Designing a minibinder for a CheW-like domain

A histidine on a target helix, able both to stack against side chains and to hydrogen-bond, marks this site on a CheW-like domain-containing protein from Planctomycetota. Beside it run strands bearing a tyrosine, aliphatic side chains and scattered charges.

The target sequence: MDSEYLVVFAIEKQRFAVRHTAVERIIRAVEITPLPSAPEIILGVINVQGKILPVINIRKRLRLTEKEIDVGDKLIILNTKKRTVMIIADTIEGVIRGEDIIPARDIAKNIDAIQGILKVNDDLTFICDIEKFLSSAEEEALERAEGSIK

The starting 63-residue minibinder: GVKLSKEQEEKFNKLKKEMEEKYGKVEKFSNDQGVEFLVKARKNAKSEKEADEIFELMLEKLQ

The predicted pose of the binder on its target:
């Protein structure tokens, strides 16, 4: 039975979460290397201990205001069913237990990557479906771009 | 509080020691360190239930 704990992070004063089982590691921001021919949703790649990992433009996926990566930002390394990816957060807010989650179809129906909302007191946290961070077409385009490295 | 078996308490203490070796002794872990502790607990547990129980002890004692 899956753990109910969620890793919470913030982007532009909005709180988001992913299931903790998806989180491989959190590291401080480093420079992103552009990946030629990558789909637009991909900011580039980062070499993490010899593995080249793609960085998803999560702000674009979540329809937030875009900004450049900053030294104070955090990179969250996530394991999807198909691959390991990275997203950028402004801050890590910690771990919370996911109880009484409101399904996204009731509120945030225009964003496929949001699967639920958690309300704690007056704070809302948007629970992400990491499997929806890349479309099938984006996955295929990324695979092609990665194959062009060397 | 969280009630753990002796074996689970030993796993908690080992993870706490590992974190202290990396970051120094603290009364409370930062948010980043709490996430790191949870990831380590998951990797060292026999089940997700055990990982949650070890993490809950961290929440009680170190957050």
């Amino acid at each position: 039975m899956d753990s109910e704990y969620l890793v919470v992070f913030a982007i532009e004063k909005q709180r988001f979460a992913v299931r903790h089982t998806a989180v491989e590691r959190i590291i401080r921001a480093v420079e992103i290397t552009p990946l030629p021919s990558a789909p637009e949703i991909i900011l580039g790649v980062i070499n993490v201990q010899g593995k080249i990992l793609p960085v998803i433009n999560i702000r674009k996926r979540l329809r937030l205001t875009e900004k450049e990566i900053d030294v104070g930002d955090k990179l969250i390394i996530l394991n999807t069913k198909k691959r390991t990816v990275m997203i950028i957060a402004d801050t890590i807010e910690g771990v919370i237990r996911g109880e009484d989650i409101i399904p996204a179809r009731d509120i945030a129906k225009n964003i496929d990557a949001i699967q639920g909302i958690l309300k704690v007191n007056d704070d809302l946290t948007f629970i992400c479906d990491i499997e929806k961070f890349l479309s099938s077409a984006e996955e295929e385009a990324l695979e092609r771009a990665e194959g062009s490295i060397k | 509080g969280v009630k753990l078996s002796k074996e689970q308490e030993e796993k908690f203490n080992k993870l706490k020691k590992e974190m202290e070796e990396k970051y120094g002794k603290v009364e409370k872990f930062s948010n980043d360190q709490g996430v790191e502790f949870l990831v380590k607990a998951r990797k060292n547990a026999k089940s997700e239930k055990e990982a949650d129980e070890i993490f809950e002890l961290m929440l009680e004692k170190l957050q």

The binder meets the site with its second and third helices, and each step alters the best design so far, called the reference. All structures, and all gains or losses in binding, are computed rather than measured.

1. Is D52E/F55L a better binder than the starting design? Yes, it is predicted to be. On the binder's third helix, the longer E52 gives up a hydrogen bond to target S3 and reaches target H20, still lying against Y5. L55 keeps the contacts with target Y5 and V95. The extra reach at 52 may explain the gain, though the substitutions arrive together. Both enter the reference.

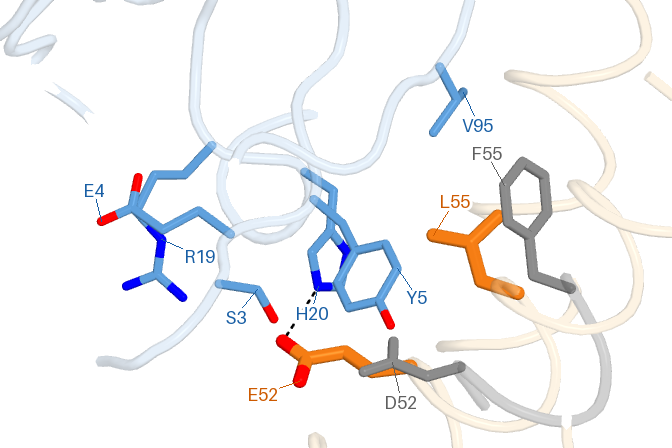
D52E/F55L near target S3, Y5, H20 and V95, with old side chains gray, new ones orange and target residues blue. The close-ups each come from a single predicted structure, whose polar contacts are dashed; some don't hold up in repeat predictions, and the text doesn't count them.

2. True or false: D32E/V39Q/E56W changes binding very little. False; predicted binding deteriorates sharply, and no reliable pose emerges. In the reference, D32 pairs with target K74, V39 grazes target V23 and E24, and E56 bonds to target Y5 and R97. Tryptophan cannot replace that salt bridge to R97, which is one plausible cause.

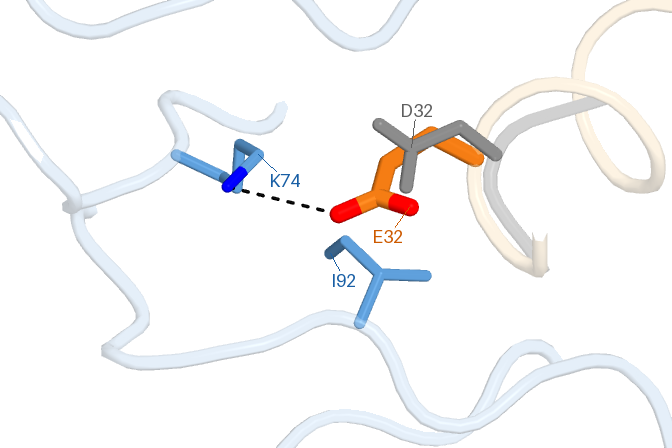
D32E beside target K74 and I92.

3. Does L38F/L59A/Q63I improve binding, or is it a liability? It is a serious predicted liability. F38 still touches target H20 and V95, but A59 loses the leucine's hold on target Y5 and V95. Position 63, which only brushed the target, now makes no lasting contact. Binder E52 also loses its bond to H20. Lost nonpolar cover and crowding by the new ring could both contribute.

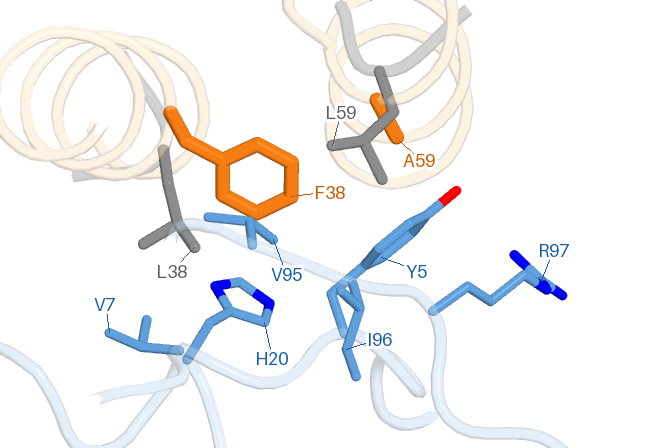
L38F/L59A near target Y5, H20 and V95.

4. If we make R42E/E56L, do we lose affinity? Yes, predicted affinity falls steeply, leaving no trustworthy pose. R42, on the binder's second helix, donates hydrogen bonds to the target backbone at H20 and V23, which a glutamate side chain cannot do. Leucine at 56 can form neither the bond to target Y5 nor the bridge to R97.

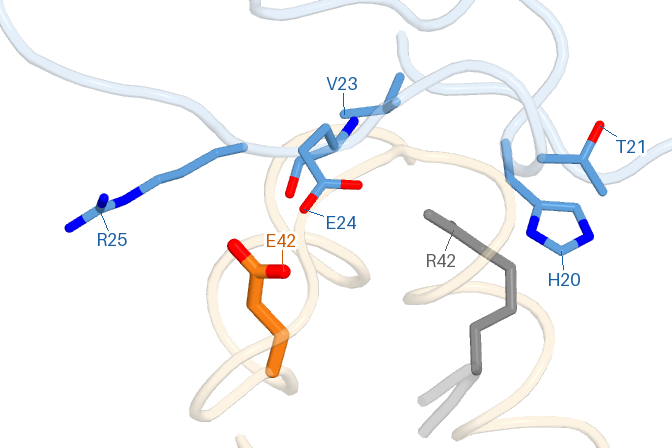
R42E, overlaid on the reference pose, near target H20, T21 and V23.

5. Is E56L/L59V predicted to strengthen or weaken binding? To weaken it greatly, with no dependable placement. Binder R42 is intact this time, but 56 again loses its polar groups, and valine shortens the side chain resting on target Y5 and V95. The suggestion is that this tyrosine needs a polar partner, close packing, or both.

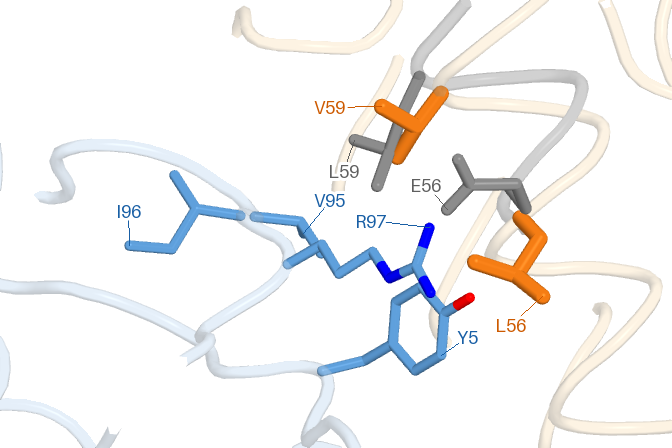
E56L/L59V, overlaid on the reference pose, near target Y5, V95 and R97.

6. Would N31D/L59R bind better than the reference? No, it is expected to bind far worse, and its pose is uncertain. Binder N31 hydrogen-bonds to the target backbone at I92 and E93. Aspartate has almost the same shape but lacks the amide donor, and it brings negative charge toward E93. Meanwhile, R59 puts a charge where leucine covered target V95.

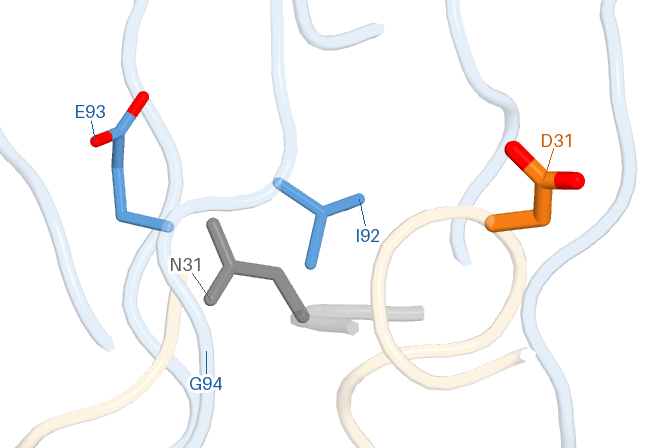
N31D, overlaid on the reference pose, beside target I92, E93 and G94.

7. True or false: V39I/E52D leaves binding much as it is. False; computed binding declines. I39 rests on target R25, where valine only skimmed V23 and E24. D52 returns to target S3 and lets go of H20, which gains a bond from binder R42. Together with step 1, this points toward glutamate at 52, although neither step changes it alone.

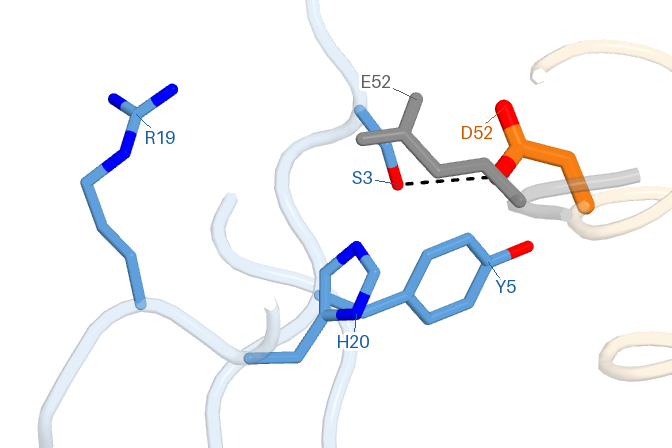
E52D among target S3, Y5 and H20.

8. Is E48H/E52G/E56W a help or a hindrance? A severe hindrance in the model, which finds no convincing pose. Three acids leave the binder's third helix: E48 pairs with target R19, E52 bonds to target H20, and E56 engages target Y5 and R97. Losing that network probably hurts, and glycine may also loosen the helix.

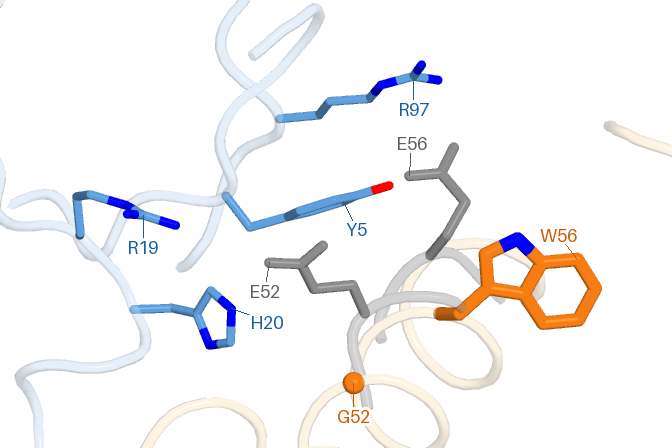
E52G/E56W, overlaid on the reference pose, near target Y5, H20 and R97.

9. Does R42L/L59W cost us affinity? Yes, the expected loss is large, and the binder has no well-defined position. Leucine at 42 cannot supply arginine's bonds to the target backbone. Tryptophan at 59 stays hydrophobic, but may be too bulky for the leucine's place against target Y5 and V95.

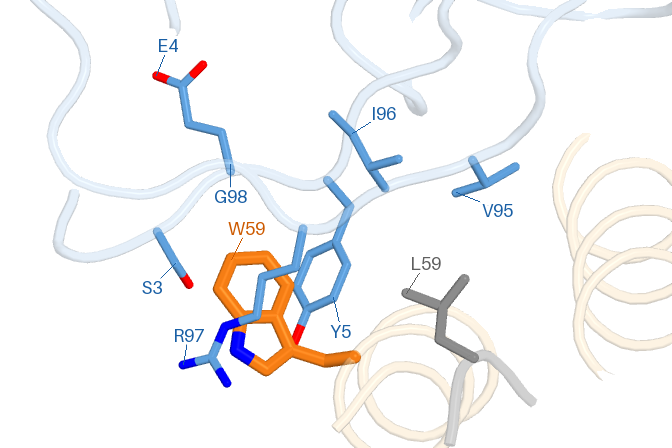
L59W, overlaid on the reference pose, near target Y5, V95 and R97.

10. Should G34K/L55F strengthen or weaken binding? The prediction is that it strengthens it. K34, like the glycine, only brushes target V95, while the restored F55 touches target Y5 and V95 as leucine did. Elsewhere, binder V39 gains target V23 and R42 regains packing on H20, while L59 loses V95. Lysine may steady the second helix, or the ring may fit better; the contacts do not decide. Both substitutions join the reference.

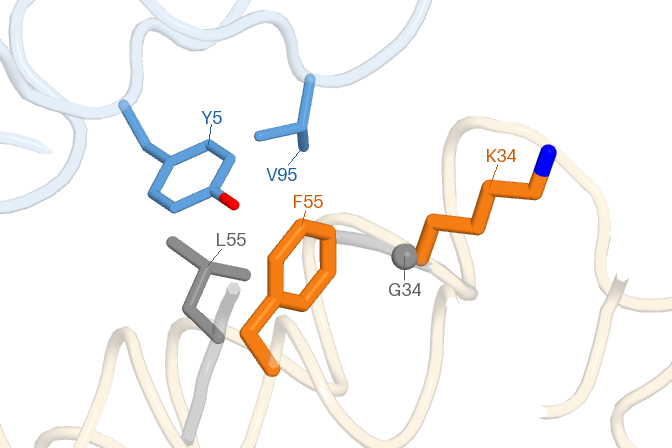
G34K/L55F near target Y5 and V95.

11. Is L38R/R42K/E48D the better binder? No, it is modelled as far poorer, without a credible pose. R38 puts charge where leucine covered target H20 and V95, and D48 shortens a side chain touching target T21. K42 keeps its charge but lacks the branched group with which arginine bonds to two target backbone positions.

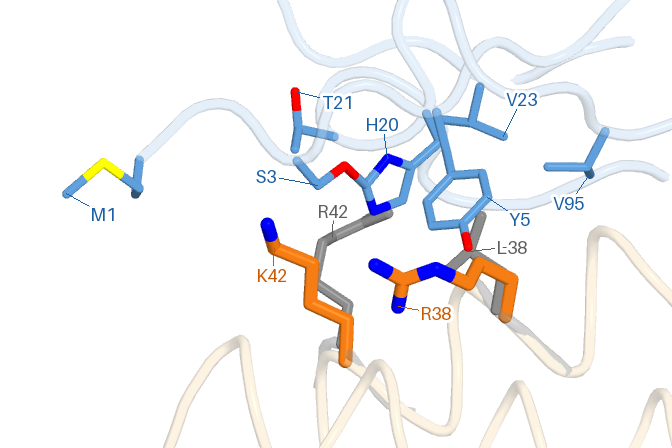
L38R/R42K near target H20, T21, V23 and V95.

12. True or false: Q8E/L38I/A41V makes little difference to binding. True, according to the prediction. Binder positions 8 and 41 have no persistent target contact before or after. I38 keeps target V95 but leaves H20, while binder F55 moves from V95 to H20 and L59 regains V95. The exchanges appear to balance, and the reference stays.

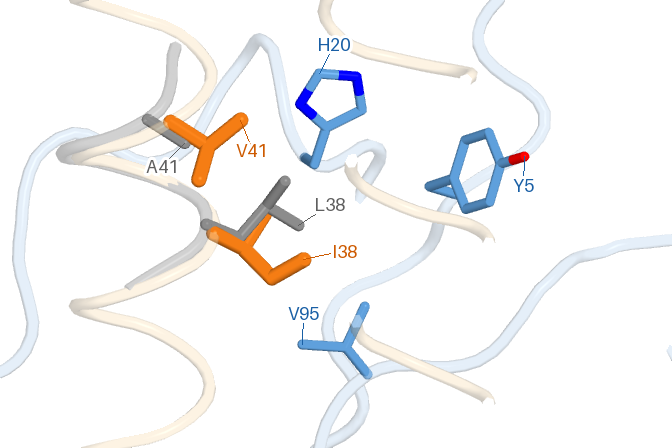
L38I/A41V near target Y5, H20 and V95.

13. Does Q8E/L38I/I54L help binding or harm it? It improves predicted binding. Here I38 retains both target H20 and V95, and binder F55 again trades V95 for H20. Neither 8 nor 54 touches the target steadily. Since step 12 shares Q8E/L38I, the difference lies in adding I54L, omitting A41V, or both, perhaps through the packing between the binder's helices. This becomes the reference.

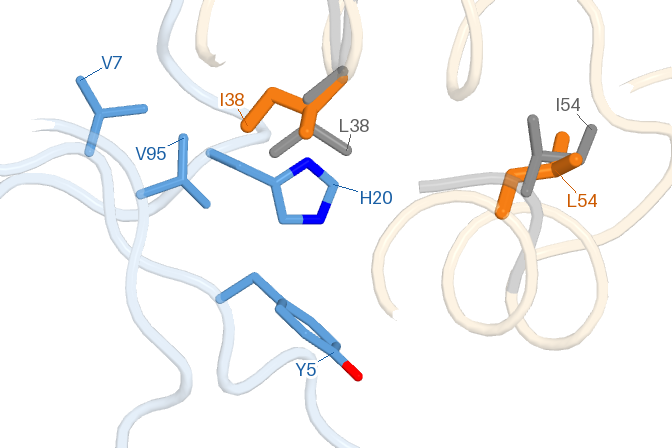
L38I/I54L near target Y5, H20 and V95.

14. If we make R42K/E52S, is affinity lost? Yes, computed affinity drops heavily, and the pose is unresolved. Serine is probably too short to lie against target Y5 as E52 does. Lysine again replaces the arginine that bonds to the target backbone at H20 and V23, hinting that positive charge alone is insufficient there.

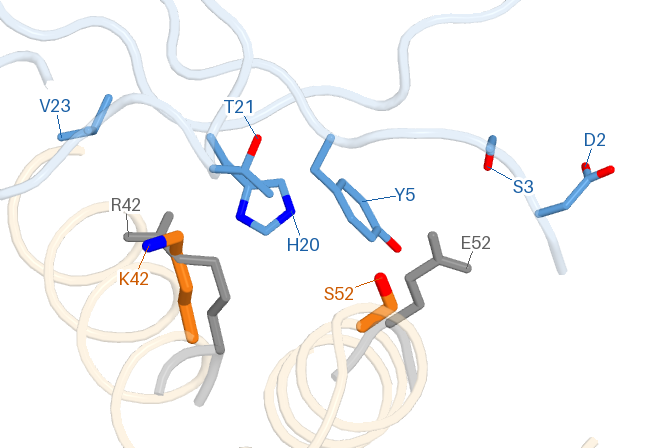
R42K/E52S near target Y5, H20 and V23.

15. Is D32M/R42I expected to tighten or loosen binding? To loosen it greatly, and the binder shifts. M32 spreads over target I26, I27, R28 and K74 but has no salt bridge. I42 touches target Y5 and H20 without arginine's backbone bonds, and binder N31 loses its bond to target E93. New nonpolar contacts apparently cannot repay the lost polar ones.

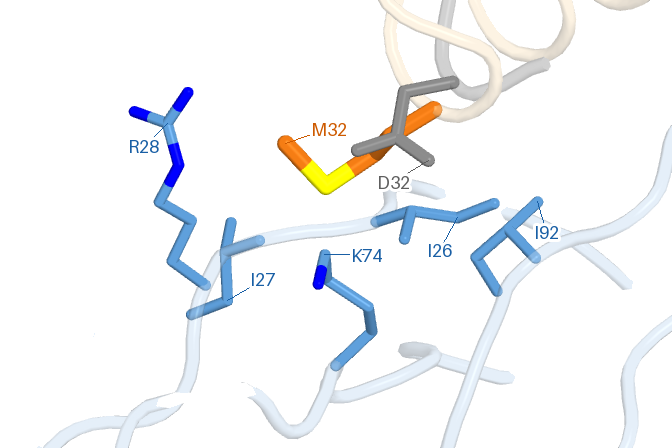
D32M beside target I26, I27, R28 and K74.

16. Does N31F/L59M make a better binder? No, the prediction is much poorer, with no secure pose. Phenylalanine cannot reproduce N31's hydrogen bonds to the target backbone at I92 and E93. Methionine is a milder replacement for L59, which rests on target Y5, so position 31 is the likelier cause, though this is not isolated.

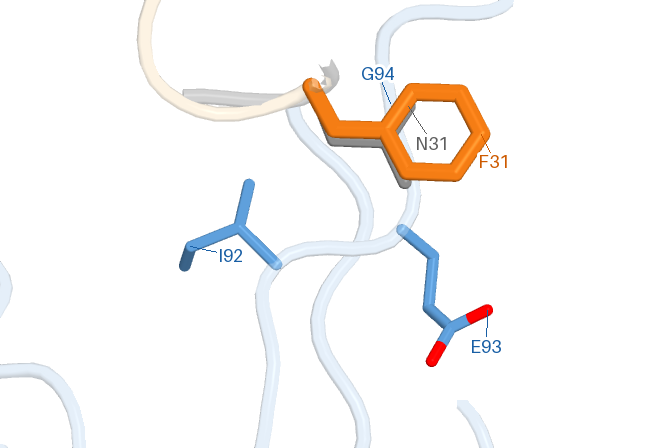
N31F, overlaid on the reference pose, beside target I92, E93 and G94.

The best design is the one from step 13, carrying Q8E/G34K/L38I/D52E/I54L. It is predicted to bind far better than the start, with a confidently modelled interface.

Its sequence: GVKLSKEEEEKFNKLKKEMEEKYGKVEKFSNDQKVEFIVKARKNAKSEKEAEELFELMLEKLQ

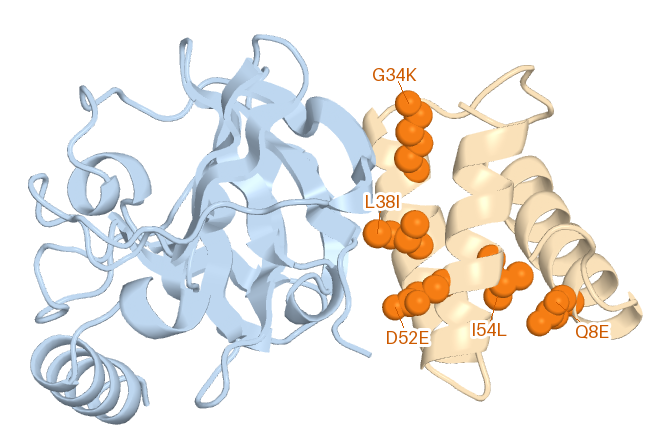
The final complex, with the target pale blue, the binder pale orange and side chains that differ from the start shown as orange spheres.

What, then, does this target want? The predictions favor hydrogen-bond donors for its exposed backbone: binder N31 for target I92 and E93, and binder R42 for target H20 and V23. They also favor complementary charges, with binder D32 against target K74, binder K43 against target E24, and binder E56 against target R97 and the Y5 hydroxyl.

For packing, they favor medium aliphatic side chains, with binder V35 on target V7 and I26, and binder I38 on target H20 and V95. Binder E52, F55 and L59 gather around target Y5, although leucine at 55 also appears in an improved design.

They argue against replacing R42, even with lysine, removing the donor at 31, making 56 hydrophobic, shortening 52, or putting charge at 38 or 59. Every replacement of L59 also falls in a much poorer variant. Because substitutions always come in groups, these are patterns across variants, and no single residue's contribution is established.